The target is a DUF4170 domain-containing protein from Acetobacteraceae.

Target sequence: MNDPLASREIWVVWGGIFRDTSFTDLEAGTEELHGPFHSLADAEKVWLERMRRMVDIASHRLFVLRAVPAAGNTP

Starting nanobody, numbered sequentially along the chain: QVQLVESGGGLVQAGGSLRLSCAASGSGLDFILMGWYRQAPGKQREVVATSTSTGITEYADSVKGRFTISRDNDKNTVDLQMNNLKPEDTADYYCRAENMNGEAPELGYWGQGTQVTVSS

Modelled complex:
Amino acid sequence: MNDPLASREIWVVWGGIFRDTSFTDLEAGTEELHGPFHSLADAEKVWLERMRRMVDIASHRLFVLRAVPAAGNTP
Amino acid sequence: QVQLVESGGGLVQAGGSLRLSCAASGSGLDFILMGWYRQAPGKQREVVATSTSTGITEYADSVKGRFTISRDNDKNTVDLQMNNLKPEDTADYYCRAENMNGEAPELGYWGQGTQVTVSS
Repeated sequence: MNDPLASREIWVVWGGIFRDTSFTDLEAGTEELHGPFHSLADAEKVWLERMRRMVDIASHRLFVLRAVPAAGNTP
Repeated sequence: QVQLVESGGGLVQAGGSLRLSCAASGSGLDFILMGWYRQAPGKQREVVATSTSTGITEYADSVKGRFTISRDNDKNTVDLQMNNLKPEDTADYYCRAENMNGEAPELGYWGQGTQVTVSS
């Protein structure tokens, strides 16, 4: 009954507090994941809100990520 | 590499207007955030206005209603229209762009700055 033929965008906002500002090693227990979102605009709203709330923590960083189906659906 | 080039700064009387422009060039110009920051002598650099790639804007309280940010993703530009300028707006103004998914440490880029002086 759904329309599985439609391609749907899936966006997530992911990150947390890293060990330093190189943003390579995530501190345990600080990971956050928001989503799924079906538009970039919705993901950006959450990204902006969360980044502003954590502005005083220099090692906090979030990334806006678009999911793609595995195996040959890479843009 | 990305280069940001600002233009439009100068000397203006209080109550006047200026329009700053910033153009990005290079590769990897997919920015989640572009915006303007400013730094007055002896003060910390502060955010003035930002725009996400989908047009969500934020403004510092001190400039709301006077400044308008606009962004053109096709030209990779971000402009700042500054109206009703006050002496306290005097500062070096810097363009910043942040990559959506860039590798560290290239998560963001800064321009060289353009000076705005507002005389009373």

Every structure and binding outcome described here is predicted by computation rather than measured.

The first mutant carries Ile56Thr, in CDR2 of the binder, where the isoleucine packs against Glu44 and Lys45 of a target helix. This variant is predicted to engage the target far less strongly than the starting design and is dropped. It yields no reliable bound structure. The smaller, more polar threonine probably covers the aliphatic stems of these target residues less well.

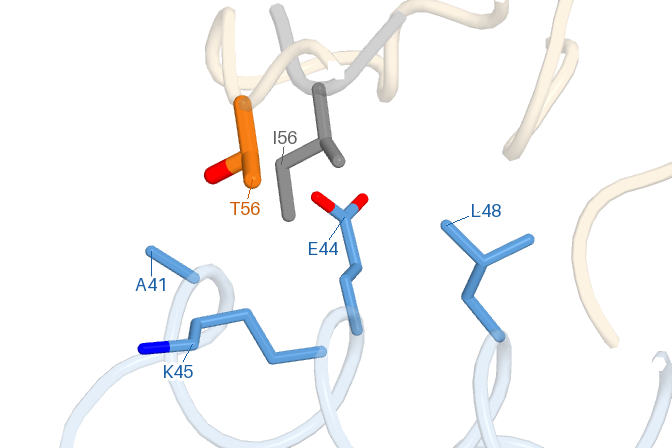
Ile56Thr near Ala41, Glu44, Lys45 and Leu48, with the old side chain in gray, the new one in orange and target residues in blue. Each close-up shows one of several predicted models, with close polar atoms joined by dashes; the text goes by what most predictions agree on, which may be fewer bonds.

Gly102Pro and Gly108Asp replace two CDR3 glycines that have no stable contact with the target. Carrying both, the binder forms a stronger predicted interaction than the starting design and becomes the best design so far. Pro102 rests on target Phe63 and Leu65, and Asp108 forms a salt bridge with target Arg61. Binder Leu107 trades its packing on Arg61 for a backbone hydrogen bond to it and gains contact with Phe63, while binder Met100 leaves target Leu40 and binder Arg96 comes near the like-charged Arg61. Added packing, charge pairing and a stiffer loop could all contribute, but this mutant cannot separate them.

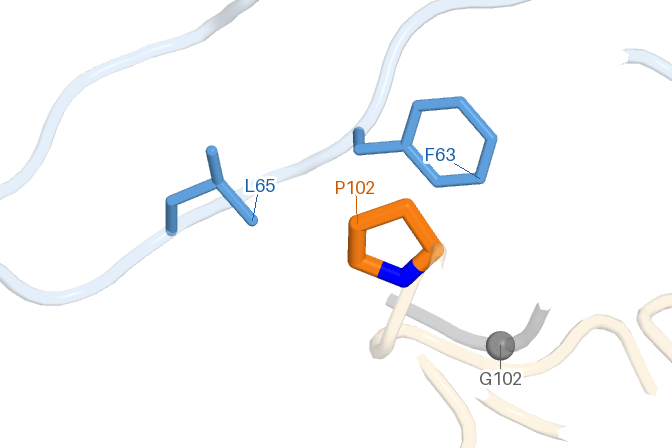
Gly102Pro beside target Phe63 and Leu65, with the earlier binder superimposed on the new pose.

Glu58Asp shortens a CDR2 residue that packs on target Leu48 and Arg52 and forms a salt bridge with the latter. Per the model, it probably impairs recognition relative to the best design so far, and Glu58 stays. Aspartate keeps the salt bridge and the packing on Arg52 but no longer reaches Leu48. Charge alone thus seems insufficient here, and the extra methylene of glutamate may allow a better fit.

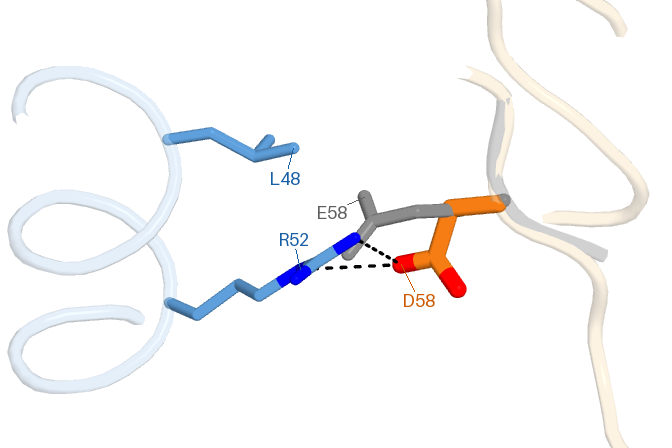
Glu58Asp with target Leu48 and Arg52.

Asn101Ala alters a CDR3 residue that only grazes target Phe63. The variant is expected to engage the target about as strongly as the best design so far and is not adopted. Alanine lightly brushes Phe63, Val64 and Leu65, and neighboring binder Met100 gains a backbone-to-backbone hydrogen bond with Val64. The asparagine side chain appears dispensable, and the added bond brings no evident net benefit.

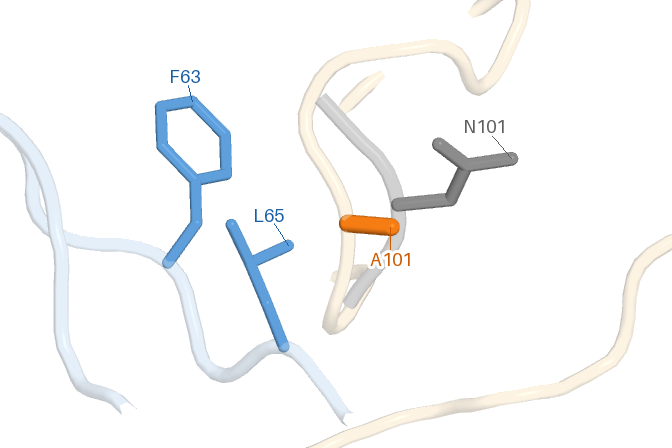
Asn101Ala with target Phe63 and Leu65.

Asp108Ser replaces the CDR3 aspartate that pairs with target Arg61. With this mutation, the computed interaction is far weaker than that of the best design so far, so Asp108 is retained. Serine makes no lasting target contact. Binder Leu107 regains its packing on Arg61, and binder Glu58 loses its packing on target Arg52. The likely cause is the missing negative charge, which may also offset repulsion between binder Arg96 and Arg61.

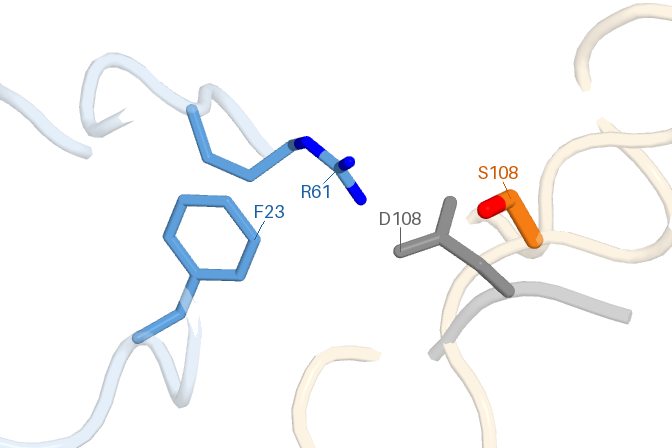
Asp108Ser with target Phe23 and Arg61.

Met100Leu changes a CDR3 residue that lies against Val64, on a target strand. The model suggests that it impairs recognition compared with the best design so far, and it is discarded. Leucine also packs on Val64, so the contacts do not explain the difference. A long, unbranched side chain may simply fit this site more easily.

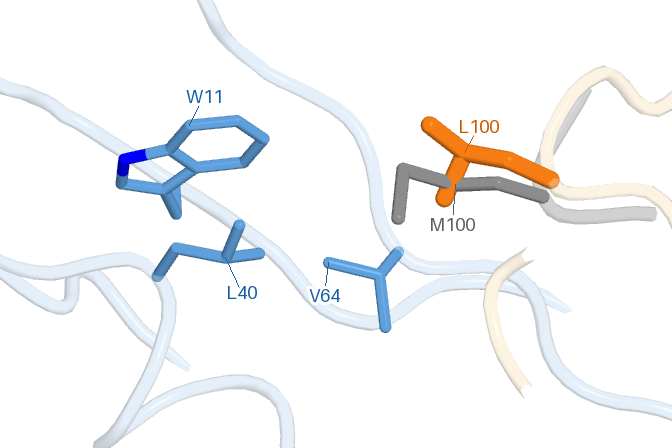
Met100Leu with target Trp11, Leu40 and Val64.

Ile32Arg falls in CDR1, where the isoleucine packs against target Glu44, Trp47 and Val64, spanning helix and strand. This variant is predicted to engage the target far less strongly than the best design so far and is set aside. No dependable pose emerges. Although Glu44 offers an opposite charge, a long, charged side chain is probably hard to accommodate beside the nonpolar Trp47 and Val64.

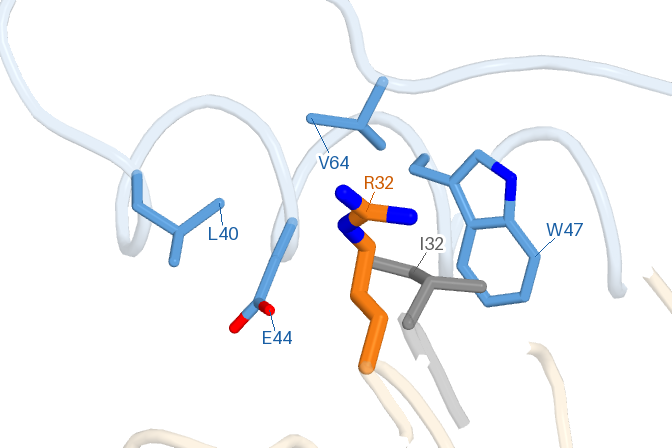
Ile32Arg with target Leu40, Glu44, Trp47 and Val64.

Ser53Arg replaces a CDR2 serine that hydrogen-bonds to target Glu44 through both its backbone and its side chain. Carrying it, the binder forms a stronger modelled interaction than the best design so far and takes over that role. Arg53 keeps the backbone bond, gives up the side-chain bond and packs on target Leu40. Target Leu48 now contacts binder Thr52 instead of Glu58. No salt bridge to Glu44 appears, so the gain plausibly comes from the long arginine side chain covering Leu40.

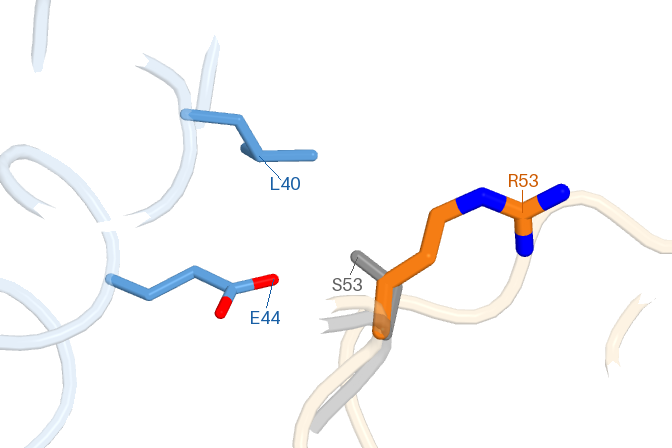
Ser53Arg with target Leu40 and Glu44.

Leu33Val shortens a CDR1 residue that sits against target Trp47. Per the model, it probably weakens recognition relative to the best design so far, and Leu33 is kept. Valine still touches Trp47, but binder Ile56 loses its packing on target Glu44. The shorter side chain may fit the indole ring less closely and let the binder shift on the helix.

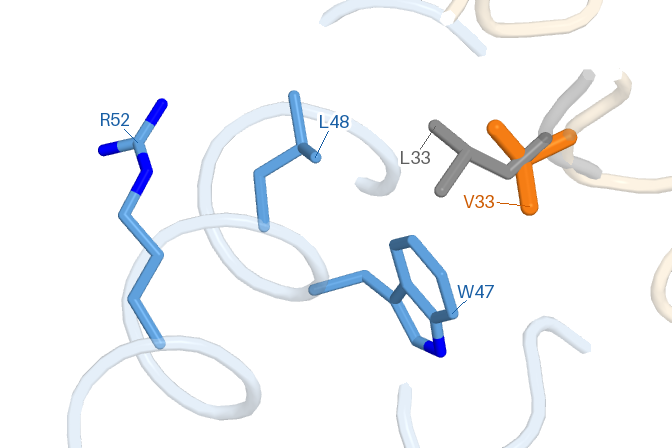
Leu33Val with target Trp47, Leu48 and Arg52.

The next mutant combines Leu33Trp, at the CDR1 contact with target Trp47, and Thr52Ile in CDR2, where the threonine hydrogen-bonds to target Glu44 and packs on Glu44 and Leu48. It is predicted to engage the target far less strongly than the best design so far and is not pursued. The model cannot place it with confidence. Tryptophan may crowd Trp47, and isoleucine lacks the hydroxyl that bonds to Glu44; either or both could be responsible.

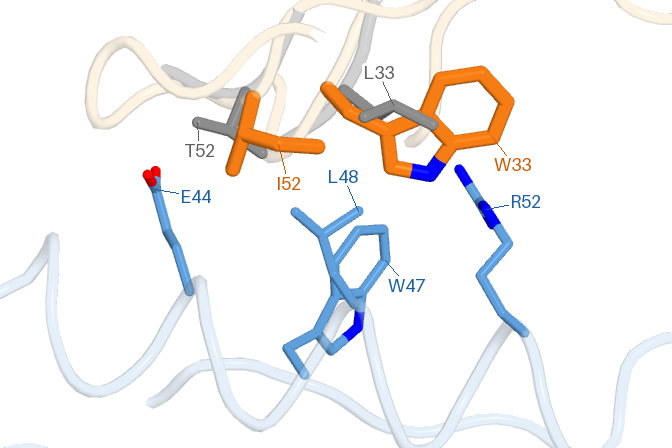
Thr52Ile and Leu33Trp with target Glu44, Trp47, Leu48 and Arg52, the variant superimposed on the earlier design's pose.

Leu107Glu alters a CDR3 leucine that packs on target Phe23, Arg61 and Phe63 and bonds to Arg61 through its backbone. With this mutation, the expected interaction is weaker than that of the best design so far, which remains unchanged. Glutamate holds no stable contact with the target, not even with the oppositely charged Arg61. The two aromatic rings apparently call for a nonpolar partner.

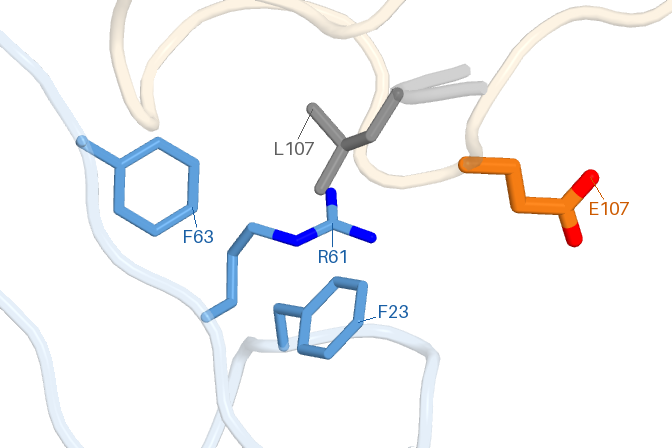
Leu107Glu with target Phe23, Arg61 and Phe63.

Glu58Lys reverses the charge of the CDR2 residue that forms a salt bridge with target Arg52. According to the model, it probably impairs recognition compared with the best design so far, and it is not kept. Lysine places a positive charge close to Arg52, presumably replacing attraction with repulsion. Together with Glu58Asp, this suggests that both charge and length matter at this position.

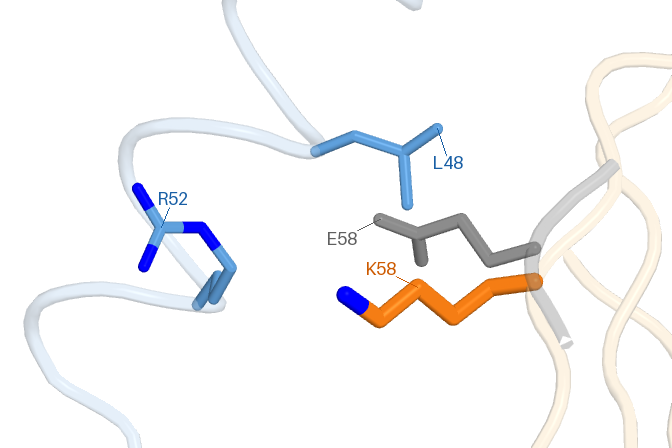
Glu58Lys with target Leu48 and Arg52.

Ile32Phe and Thr54Ser are introduced together. In CDR1, Ile32 contacts target Glu44, Trp47 and Val64; in CDR2, Thr54 packs on target Leu40, Ala41 and Glu44 and bonds to Glu44 through backbone and side chain. The variant is predicted to engage the target less strongly than the best design so far and is dropped. Phe32 keeps the same partners, and Ser54 keeps the hydrogen bonds but no longer packs on Glu44. Binder Ile56 also loses its packing on Glu44, and binder Glu98 its contact with Trp47. The larger ring, the missing methyl group or both may loosen the fit along the helix.

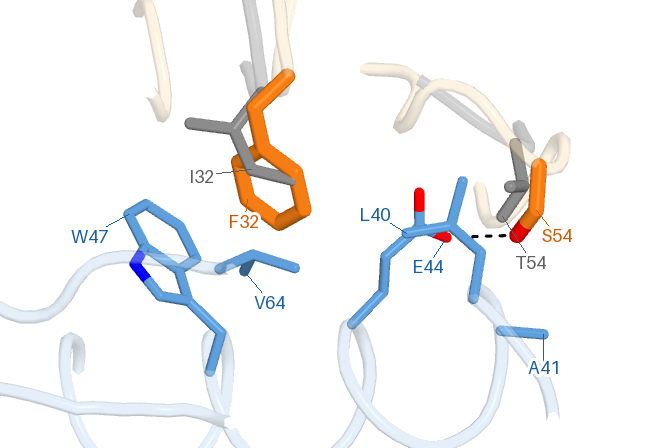
Thr54Ser and Ile32Phe with target Leu40, Ala41, Glu44, Trp47 and Val64.

Asp108Gly returns the CDR3 partner of target Arg61 to its starting identity. Carrying it, the binder forms a weaker computed interaction than the best design so far, and Asp108 again stays. Glycine has no persistent contact, binder Leu107 loses its backbone bond to Arg61, and binder Glu98 no longer packs on target Trp47. Because Pro102 is still present, this mutant isolates a contribution from the aspartate, most likely its salt bridge. The contacts do not make clear why serine fares worse than glycine.

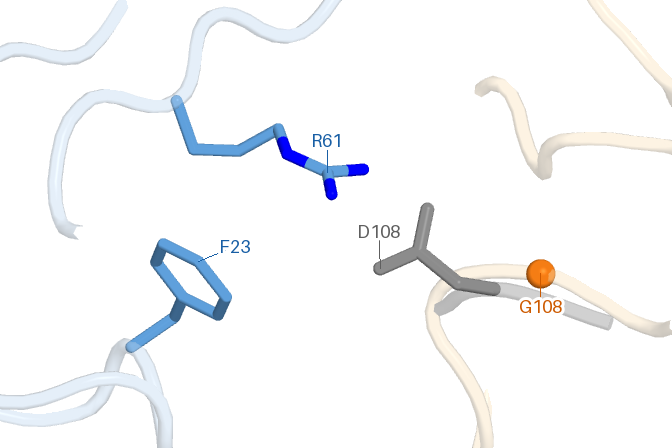
Asp108Gly with target Phe23 and Arg61.

Thr54Tyr and Glu98Val change, respectively, the CDR2 threonine that sits on target Leu40 and Ala41 and bonds to Glu44, and a CDR3 glutamate that packs on target Trp47. Per the model, the pair probably impairs recognition severely relative to the best design so far, and neither is retained. No credible bound arrangement is found. Tyrosine may be too bulky to lie so close to the helix, but the valine could also be responsible.

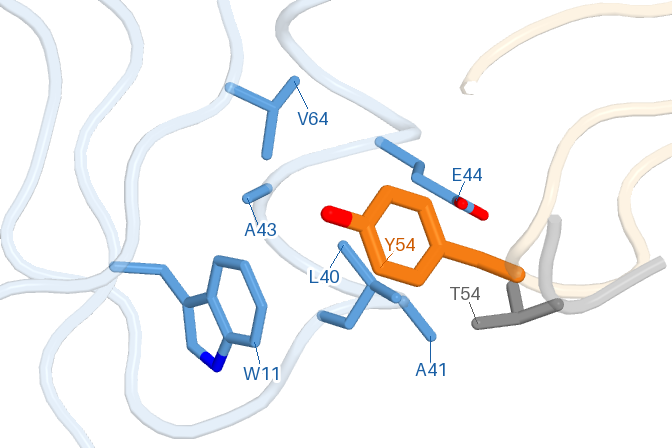
Thr54Tyr with target Trp11, Leu40, Ala41, Ala43, Glu44 and Val64, the variant superimposed on the earlier design's pose.

Thr52Ala and Met100Val shorten the CDR2 threonine that bonds to target Glu44 and touches Leu48, and the CDR3 methionine that lies on target Val64. This variant is expected to engage the target far less strongly than the best design so far and is discarded. Its position on the target is uncertain. Both mutants that remove the Thr52 hydroxyl fare very poorly, which hints that its hydrogen bond matters, but each carries a second mutation. Here the short, branched valine may also contribute.

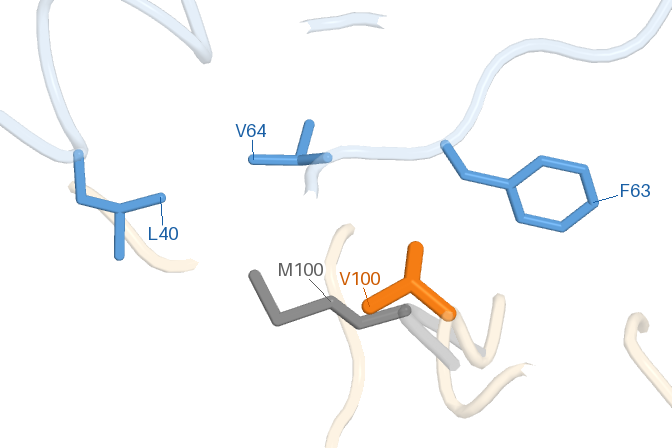
Met100Val with target Leu40, Phe63 and Val64, the variant superimposed on the earlier design's pose.

Met100Arg and Asn101Gly alter adjacent CDR3 residues, the first packing on target Val64 and the second just skimming target Phe63. Carrying both, the binder forms a stronger predicted interaction than the best design so far, and both are kept. Arg100 packs on target Trp11 as well as Val64 and hydrogen-bonds to the Val64 backbone through both its own backbone and its side chain. Gly101 lightly touches Phe63 and Leu65, while binder Pro102 loses contact with Leu65. Arginine's reach and polar tip plausibly suit this strand, and glycine may help the loop adjust, but neither mutation is tested alone.

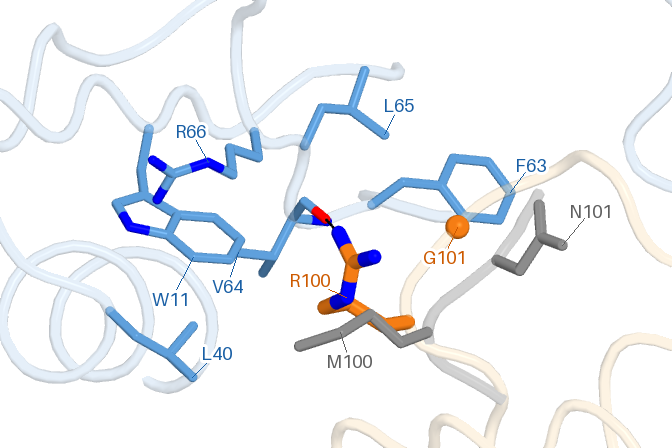
Met100Arg and Asn101Gly with target Trp11, Leu40, Phe63, Val64, Leu65 and Arg66.

This last mutant is the best design overall, with a confidently modelled interface and far stronger predicted binding than the starting nanobody. It carries Ser53Arg, Met100Arg, Asn101Gly, Gly102Pro and Gly108Asp.

Final sequence: QVQLVESGGGLVQAGGSLRLSCAASGSGLDFILMGWYRQAPGKQREVVATSTRTGITEYADSVKGRFTISRDNDKNTVDLQMNNLKPEDTADYYCRAENRGPEAPELDYWGQGTQVTVSS

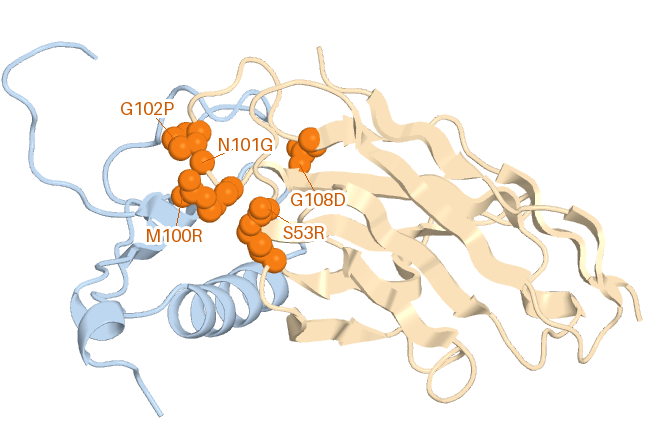
The final complex, with the target in pale blue, the binder in pale orange and side chains that differ from the start as orange spheres.

Against this target, the predictions favor a binder that fits closely along the helix around Glu44 and extends CDR3 across the nearby strand to Arg61. On the helix, they favor medium-sized aliphatic residues: binder Ile32 and Leu33 against target Trp47, and Ile56 against Glu44, Lys45 and Leu48. Target Glu44 is best served by hydrogen bonds from the CDR2 backbone and from small hydroxyl-bearing residues, Thr52 and Thr54, although these two are only varied alongside other mutations. Binder position 53 benefits from an arginine long enough to reach target Leu40.

On the strand side, the predictions favor a long, unbranched residue at binder position 100, with arginine reaching target Trp11 and the Val64 backbone. Position 101 can be small, Pro102 lies on target Phe63, and position 107 needs a nonpolar side chain for Phe23 and Phe63. Target Arg52 and Arg61 each want an acidic partner, supplied by binder Glu58 and Asp108. The changes to avoid are charges at the nonpolar positions 32 and 107, shorter side chains at 33, 56 and 58, loss of either acidic partner and, less certainly, branched residues at 100 or bulky aromatics against the helix.